Mutating a minibinder against an ABM domain-containing protein

The starting design is a 92-residue minibinder that lies along an exposed strand and a neighbouring helix of its target, an ABM domain-containing protein from the Terrabacteria group. Nothing here has been measured: every structure and every effect on binding is a prediction.

Target sequence: MNVMMVRAKVKPESASEAEAATRRMFSALNEARPVGVHYASCKLADGVTFVALVALEDPANNPLPSIPEWVAFQESLEAWRAAPPAFEQLTVVGSYGFF

Starting design: SEKEEQAEMKAHTDEDIITIIFALPADFEDVDVDEDVIVEVKDEDTGEDVDADVDVKLIKPEGKGRLPLLNVKVTVEDDDLNVLIRVYARKR

The binder's first strand pairs with the target's edge, E8 and K10 making backbone hydrogen bonds along target P85, F87 and Q89. On the binder's second strand, I20, I21, F22 and A23 meet target F87, W70, P85 and Q74, respectively. Binder loop residues R66 and L67 hold target E75, with R66 forming a salt bridge. Each variant is made from the best design so far, the incumbent, and compared with it. All mutations are in the binder.

1. E5D with K10Q is predicted to impair binding. The shorter aspartate loses the first strand's salt bridge to target R81. Q10 keeps the backbone bond to target F87, but gives up that to Q89 and the contact with E88. The binder moves and the strand pairing rearranges, which may explain the cost. The starting design stays.

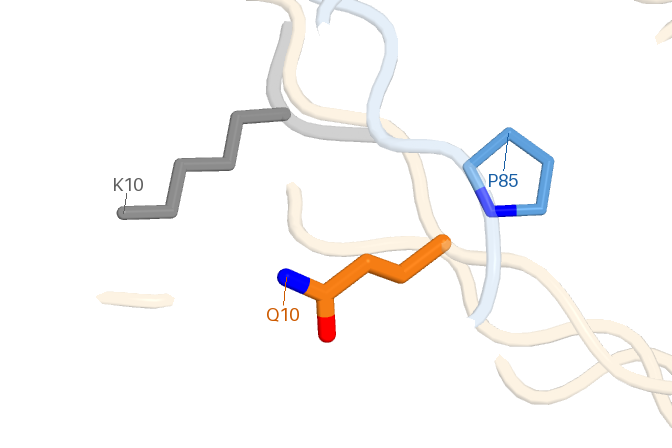
K10Q near target P85, with the old binder laid onto the new pose; in close-ups the old side chain is gray, the new one orange and target residues blue. Only one of the repeated predictions is pictured each time, with dashes for its possible hydrogen bonds; some don't hold up in repeat predictions, and the text doesn't count them.

2. I17P greatly increases predicted affinity and becomes the incumbent. This loop position loses its backbone hydrogen bond to target N2, and binder E5 loses both its salt bridge to target R81 and its unfavorable proximity to E78. Binder E8 gains contact with target A86. The proline has no lasting contact itself, so it may act by stiffening the loop before the second strand.

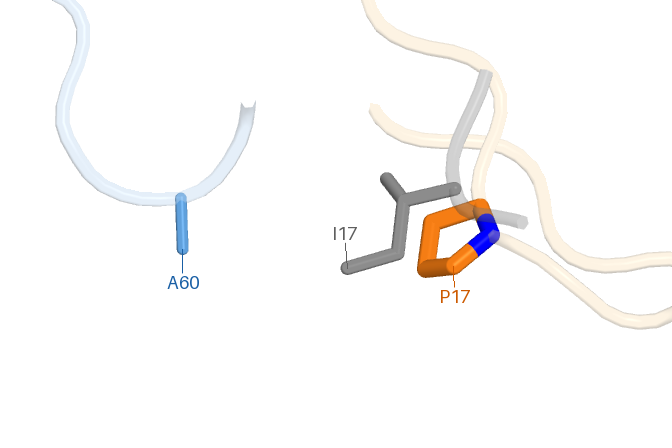
I17P with target A60.

3. L67Q leaves predicted affinity about the same and is not kept. Glutamine preserves this loop's backbone bond and packing with target E75, and replaces leucine's packing against E78 with a hydrogen bond. The polar and nonpolar contacts seem to be of similar value here.

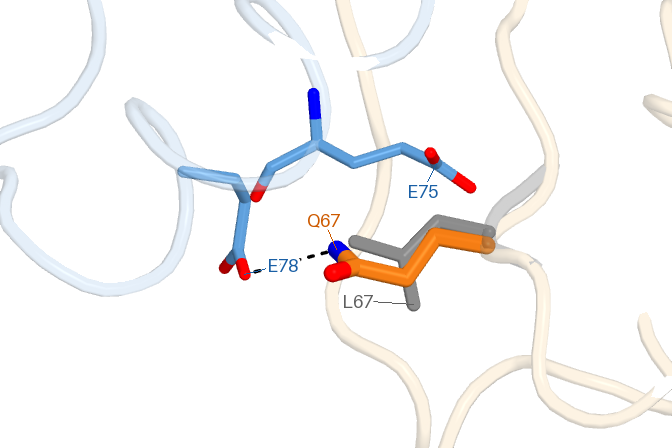
L67Q with target E75 and E78.

4. E8Y with L24V is strongly disfavored by the calculation. Y8 retains the strand pairing and the contact with target A86, while loop position 24 only grazes target E78 with either side chain. Binder L69 loses target V71, but the contacts hardly explain so large a penalty.

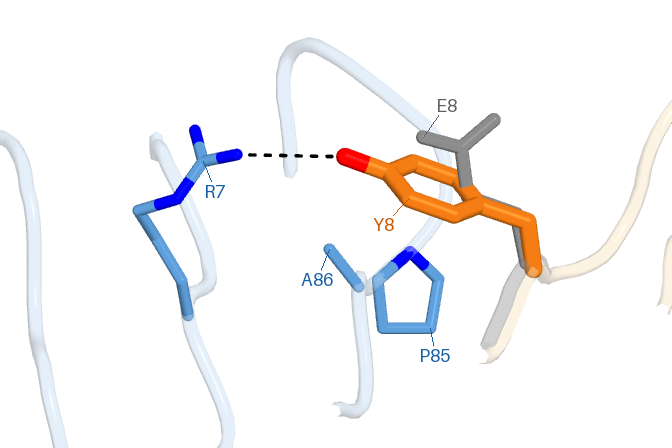
E8Y with target R7, P85 and A86.

5. I20W with A23F is predicted to impair binding severely, and the variant cannot be placed on the target with confidence. In the incumbent, these second-strand residues rest against target F87 and E78, respectively. Either large aromatic ring could overfill a close-fitting interface.

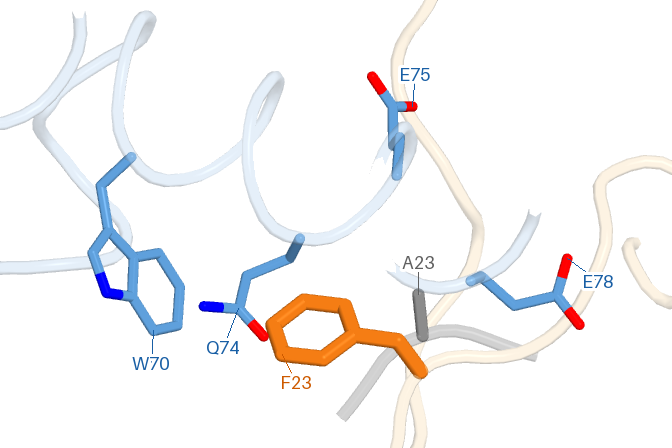
A23F with target W70, Q74, E75 and E78, the variant laid onto the earlier design's pose.

6. With E5L and E8L, predicted affinity decreases. L5 lies against target P84, as the glutamate does in the incumbent. L8 keeps its backbone bonds but loses target A86. That loss may contribute, although the pair does not show which mutation is responsible.

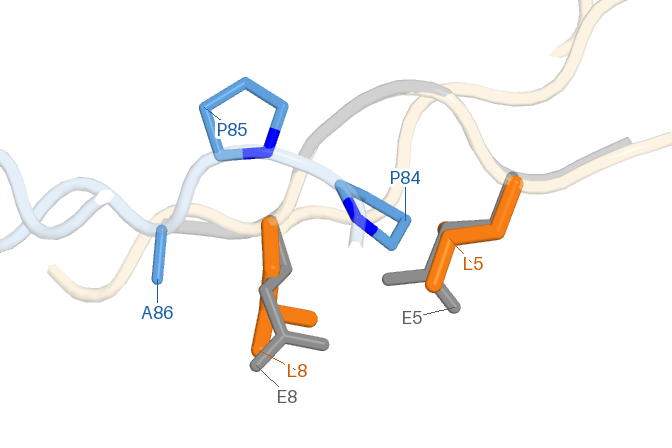
E8L and E5L with target P84, P85 and A86.

7. K10M with P25A is disfavored by the calculation. Methionine preserves the strand pairing and the contact with target E88, but removes a positive charge beside that acid. In the loop after the second strand, alanine scarcely reaches target E78, which the more rigid proline leans against. Either change could be costly.

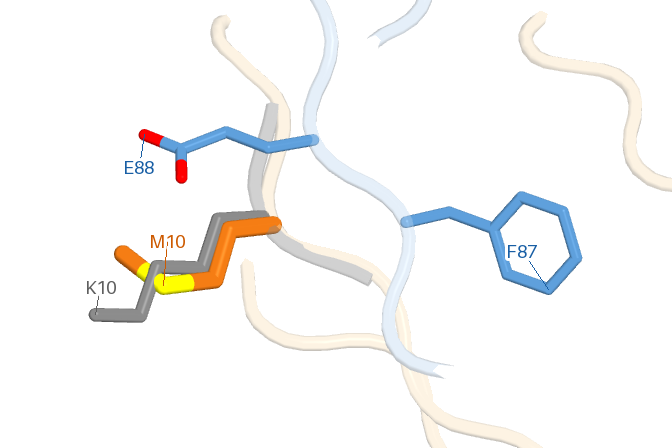
K10M with target F87 and E88.

8. I18L with F28Y is predicted to improve binding, and both are carried forward. Second-strand position 18 only brushes target Q89 before and after, and loop position 28 makes no lasting contact with either ring. Binder E15 newly meets target Q89, suggesting a small local adjustment, but the contacts say little more about the gain.

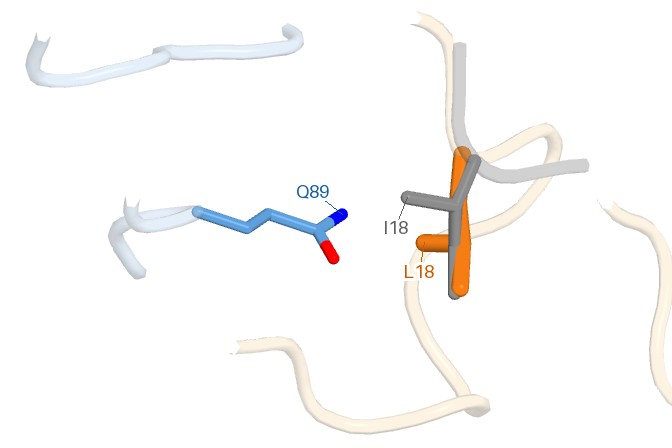
I18L with target Q89.

9. M9A makes no appreciable difference to predicted affinity and is set aside. The shortened first-strand side chain keeps target F87 but loses M4. Binder L18 now reaches target M4 and Q89, so it may compensate for the missing methionine.

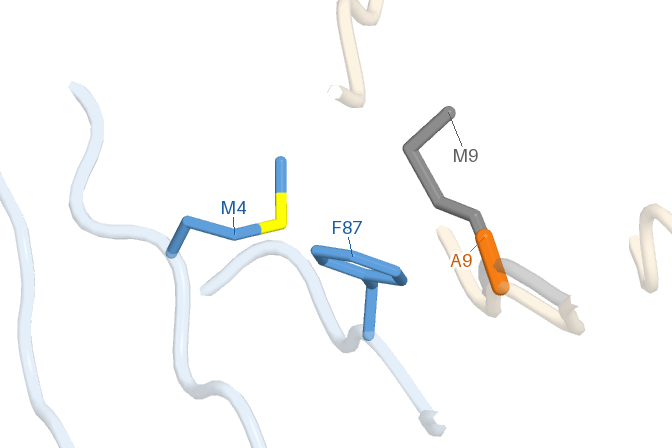
M9A with target M4 and F87.

10. For A11N with A23Y, predicted affinity decreases sharply. First-strand position 11 still meets target Q89. Y23, however, lies against target Q74 and E75, giving up alanine's contact with E78 and its backbone bond to R81. The binder shifts, and its A7, I21 and L69 lose target P85, W70 and V71, respectively. A ring too large for the site is a plausible cause.

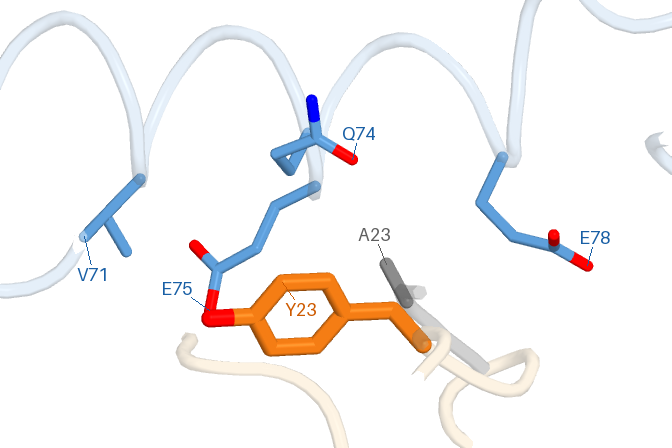
A23Y with target V71, Q74, E75 and E78.

11. A7N with D16M is heavily disfavored by the calculation, which finds no reliable placement for the binder. A7 sits against target P85 within the paired strand, whereas loop residue D16 only skims target P59. A larger, polar side chain may fit poorly against the P85 ring, though A7N is not tested alone.

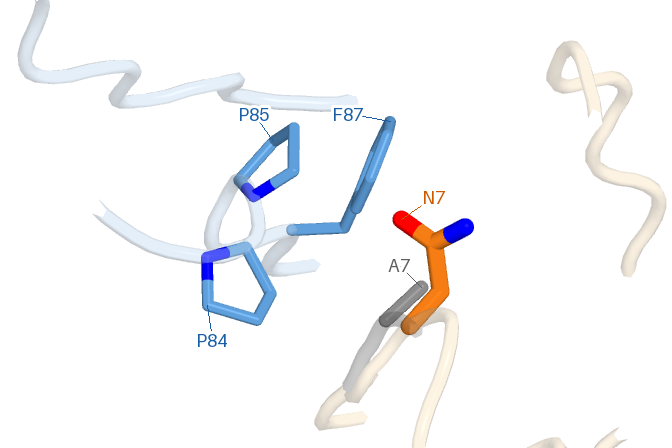
A7N with target P84, P85 and F87.

12. E5L with E15G increases predicted affinity, giving a new incumbent. Leucine settles against target P84, which the glutamate by now only grazes, and a nonpolar side chain suits that ring. Loop residue G15 gives up target Q89, while binder L18 closes onto it. Binder E8 loses target A86 here too, so that loss alone is unlikely to explain variant 6.

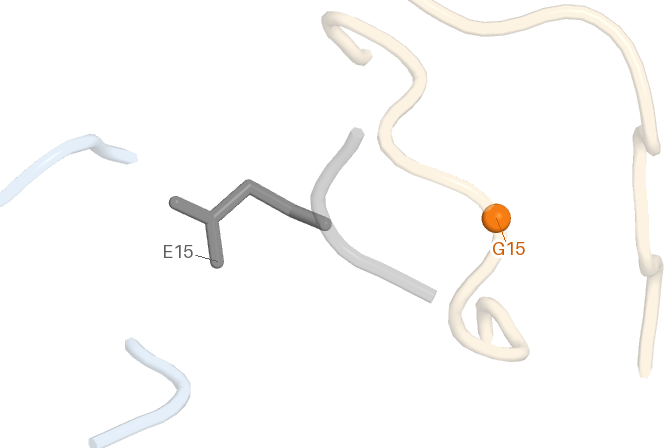
E15G, with the old binder laid onto the new pose and no target residue close enough to be drawn.

13. G15E with L18I, restoring the starting residues, is predicted to impair binding greatly. E15 does not recover its contact with target Q89, and I18 loses the one leucine makes. Since L5 and Y28 remain, the result points to G15, L18 or both as important, perhaps by letting this loop and strand settle against the target.

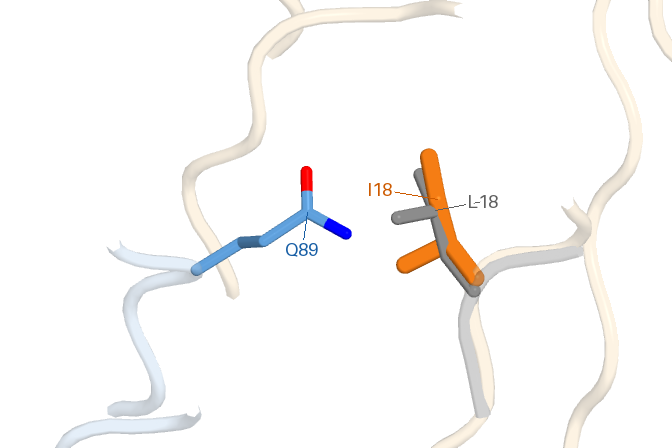
L18I with target Q89.

14. H12R is neither favored nor disfavored by the calculation, so histidine stays. Both side chains make only glancing contact with target Q89 from the first strand, and the added charge gains no evident partner.

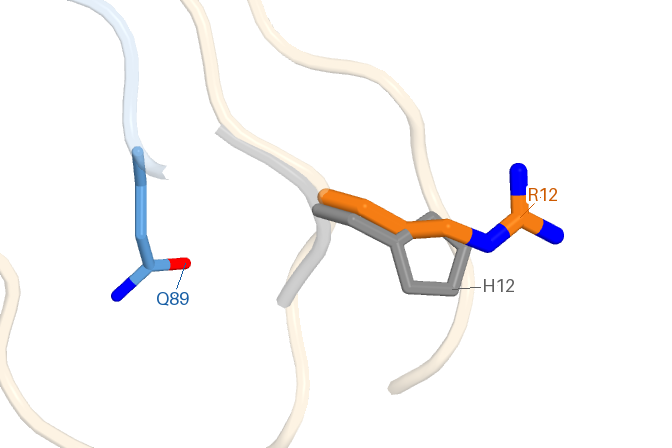
H12R with target Q89.

15. I21Y with A23G brings a large decrease in predicted affinity. Tyrosine still contacts target P65 and W70, but is bulkier and more polar than isoleucine. Glycine keeps the backbone bond to target R81 while losing the contact with E78, and binder L69 parts from target V71. Both mutations may loosen the fit against the helix.

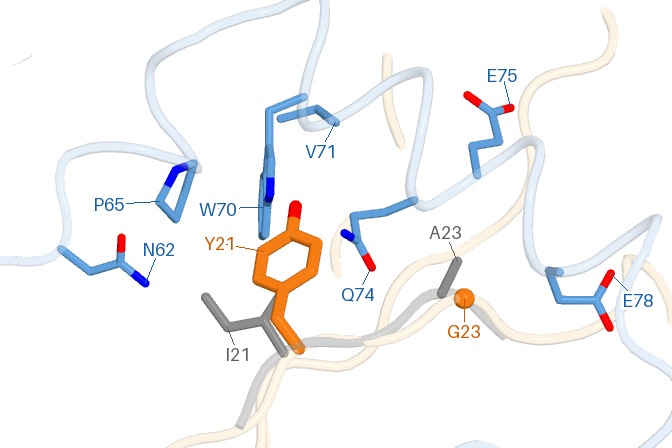
I21Y and A23G with target N62, P65, W70, V71, Q74, E75 and E78.

16. M9A with A23G is predicted to impair binding. Binder L18 again covers target M4 as the methionine is removed. G23 only brushes target E78 and R81, and binder L67 and L69 lose target E78 and V71, respectively. Because M9A was neutral on an earlier incumbent, the missing methyl group and added flexibility at position 23 are the likelier cause.

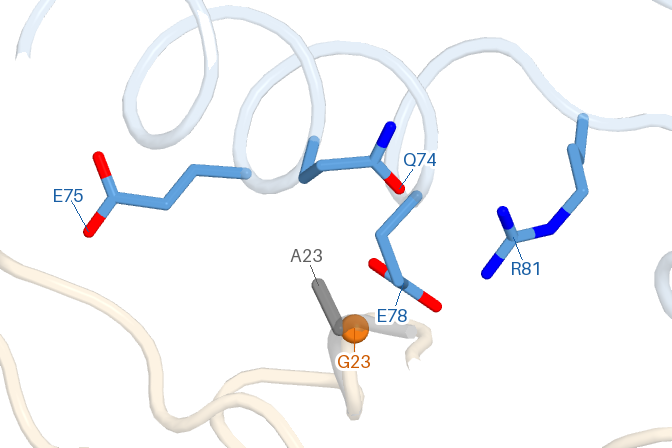
A23G with target Q74, E75, E78 and R81.

17. Predicted affinity decreases steeply with I21S and R66K. Small, polar serine loses target P65 and scarcely reaches W70, giving up isoleucine's hydrophobic contact. Lysine stays against target E75 but lacks arginine's salt bridge, despite carrying the same charge. The two losses cannot be separated.

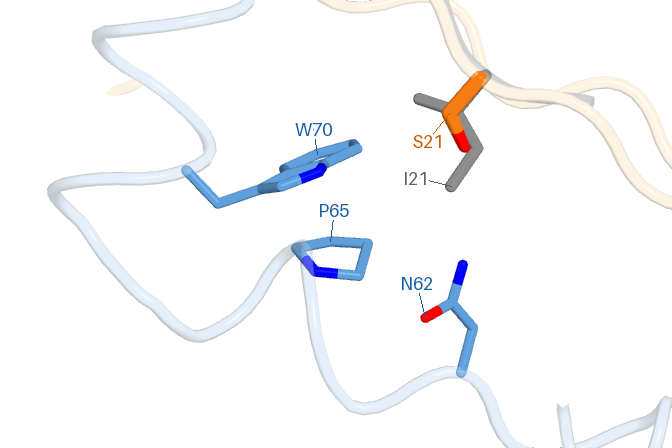
I21S with target N62, P65 and W70.

18. Q6R with L18M leaves predicted affinity essentially unchanged, and the incumbent stands. Where the first-strand glutamine only skims target P84 and P85, arginine forms a salt bridge to target E78. M18 keeps target Q89, but binder A11 loses it and L69 loses target Q74. These losses may offset the new bridge.

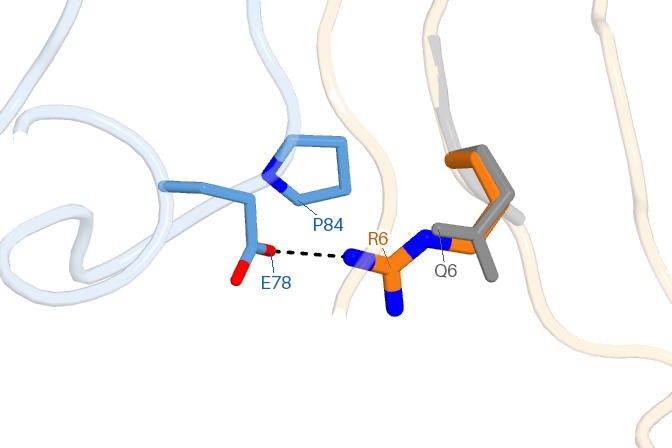
Q6R with target E78 and P84.

19. Q6D with A23K is strongly disfavored by the calculation. D6 remains at the margin of target P84 and P85. K23 keeps the backbone bond to target R81 and lies against E75 and E78 without forming a salt bridge. Binder R66 and L67 lose their packing against target E75, and F22 loses target F87, suggesting that lysine crowds its neighbours despite its complementary charge.

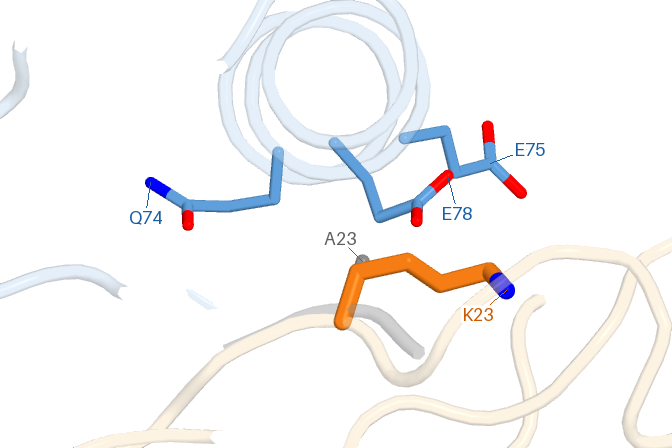
A23K with target Q74, E75 and E78.

The best design overall is variant 12, which carries E5L, E15G, I17P, I18L and F28Y. Its interface is modelled with confidence, and its predicted affinity is far higher than that of the starting design.

Final design: SEKELQAEMKAHTDGDPLTIIFALPADYEDVDVDEDVIVEVKDEDTGEDVDADVDVKLIKPEGKGRLPLLNVKVTVEDDDLNVLIRVYARKR

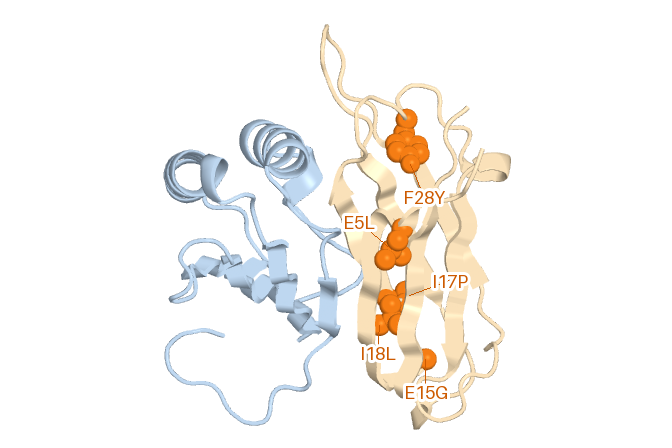
The whole final complex, with the target pale blue, the binder pale orange and side chains that differ from the start as orange spheres.

The predictions favor a binder that pairs with the target's edge strand while fitting closely against its helix. Binder positions 8 and 10 supply backbone bonds along target P85, F87 and Q89, and do best among the variants tried as glutamate and lysine. Nonpolar side chains line this edge: binder L5 at target P84, a small A7 at P85, I20 and F22 at F87, and L18 at Q89. Proline is favored at binder position 17, the clearest single gain, and glycine with leucine at 15 and 18, possibly for the shape they give the chain.

On the helical side, the calculation favors an aliphatic I21 against target P65 and W70, an arginine at binder position 66 bridging to target E75, and A23 and P25 against target E78. Binder positions 9, 12 and 67 tolerate the replacements tried. The changes to avoid are added bulk at binder positions 7, 20 and 23, glycine at 23, and serine or tyrosine at 21, although each is tested only alongside another mutation. Position 23 gives the most consistent warning, since every variant that replaces its alanine is predicted to bind less well.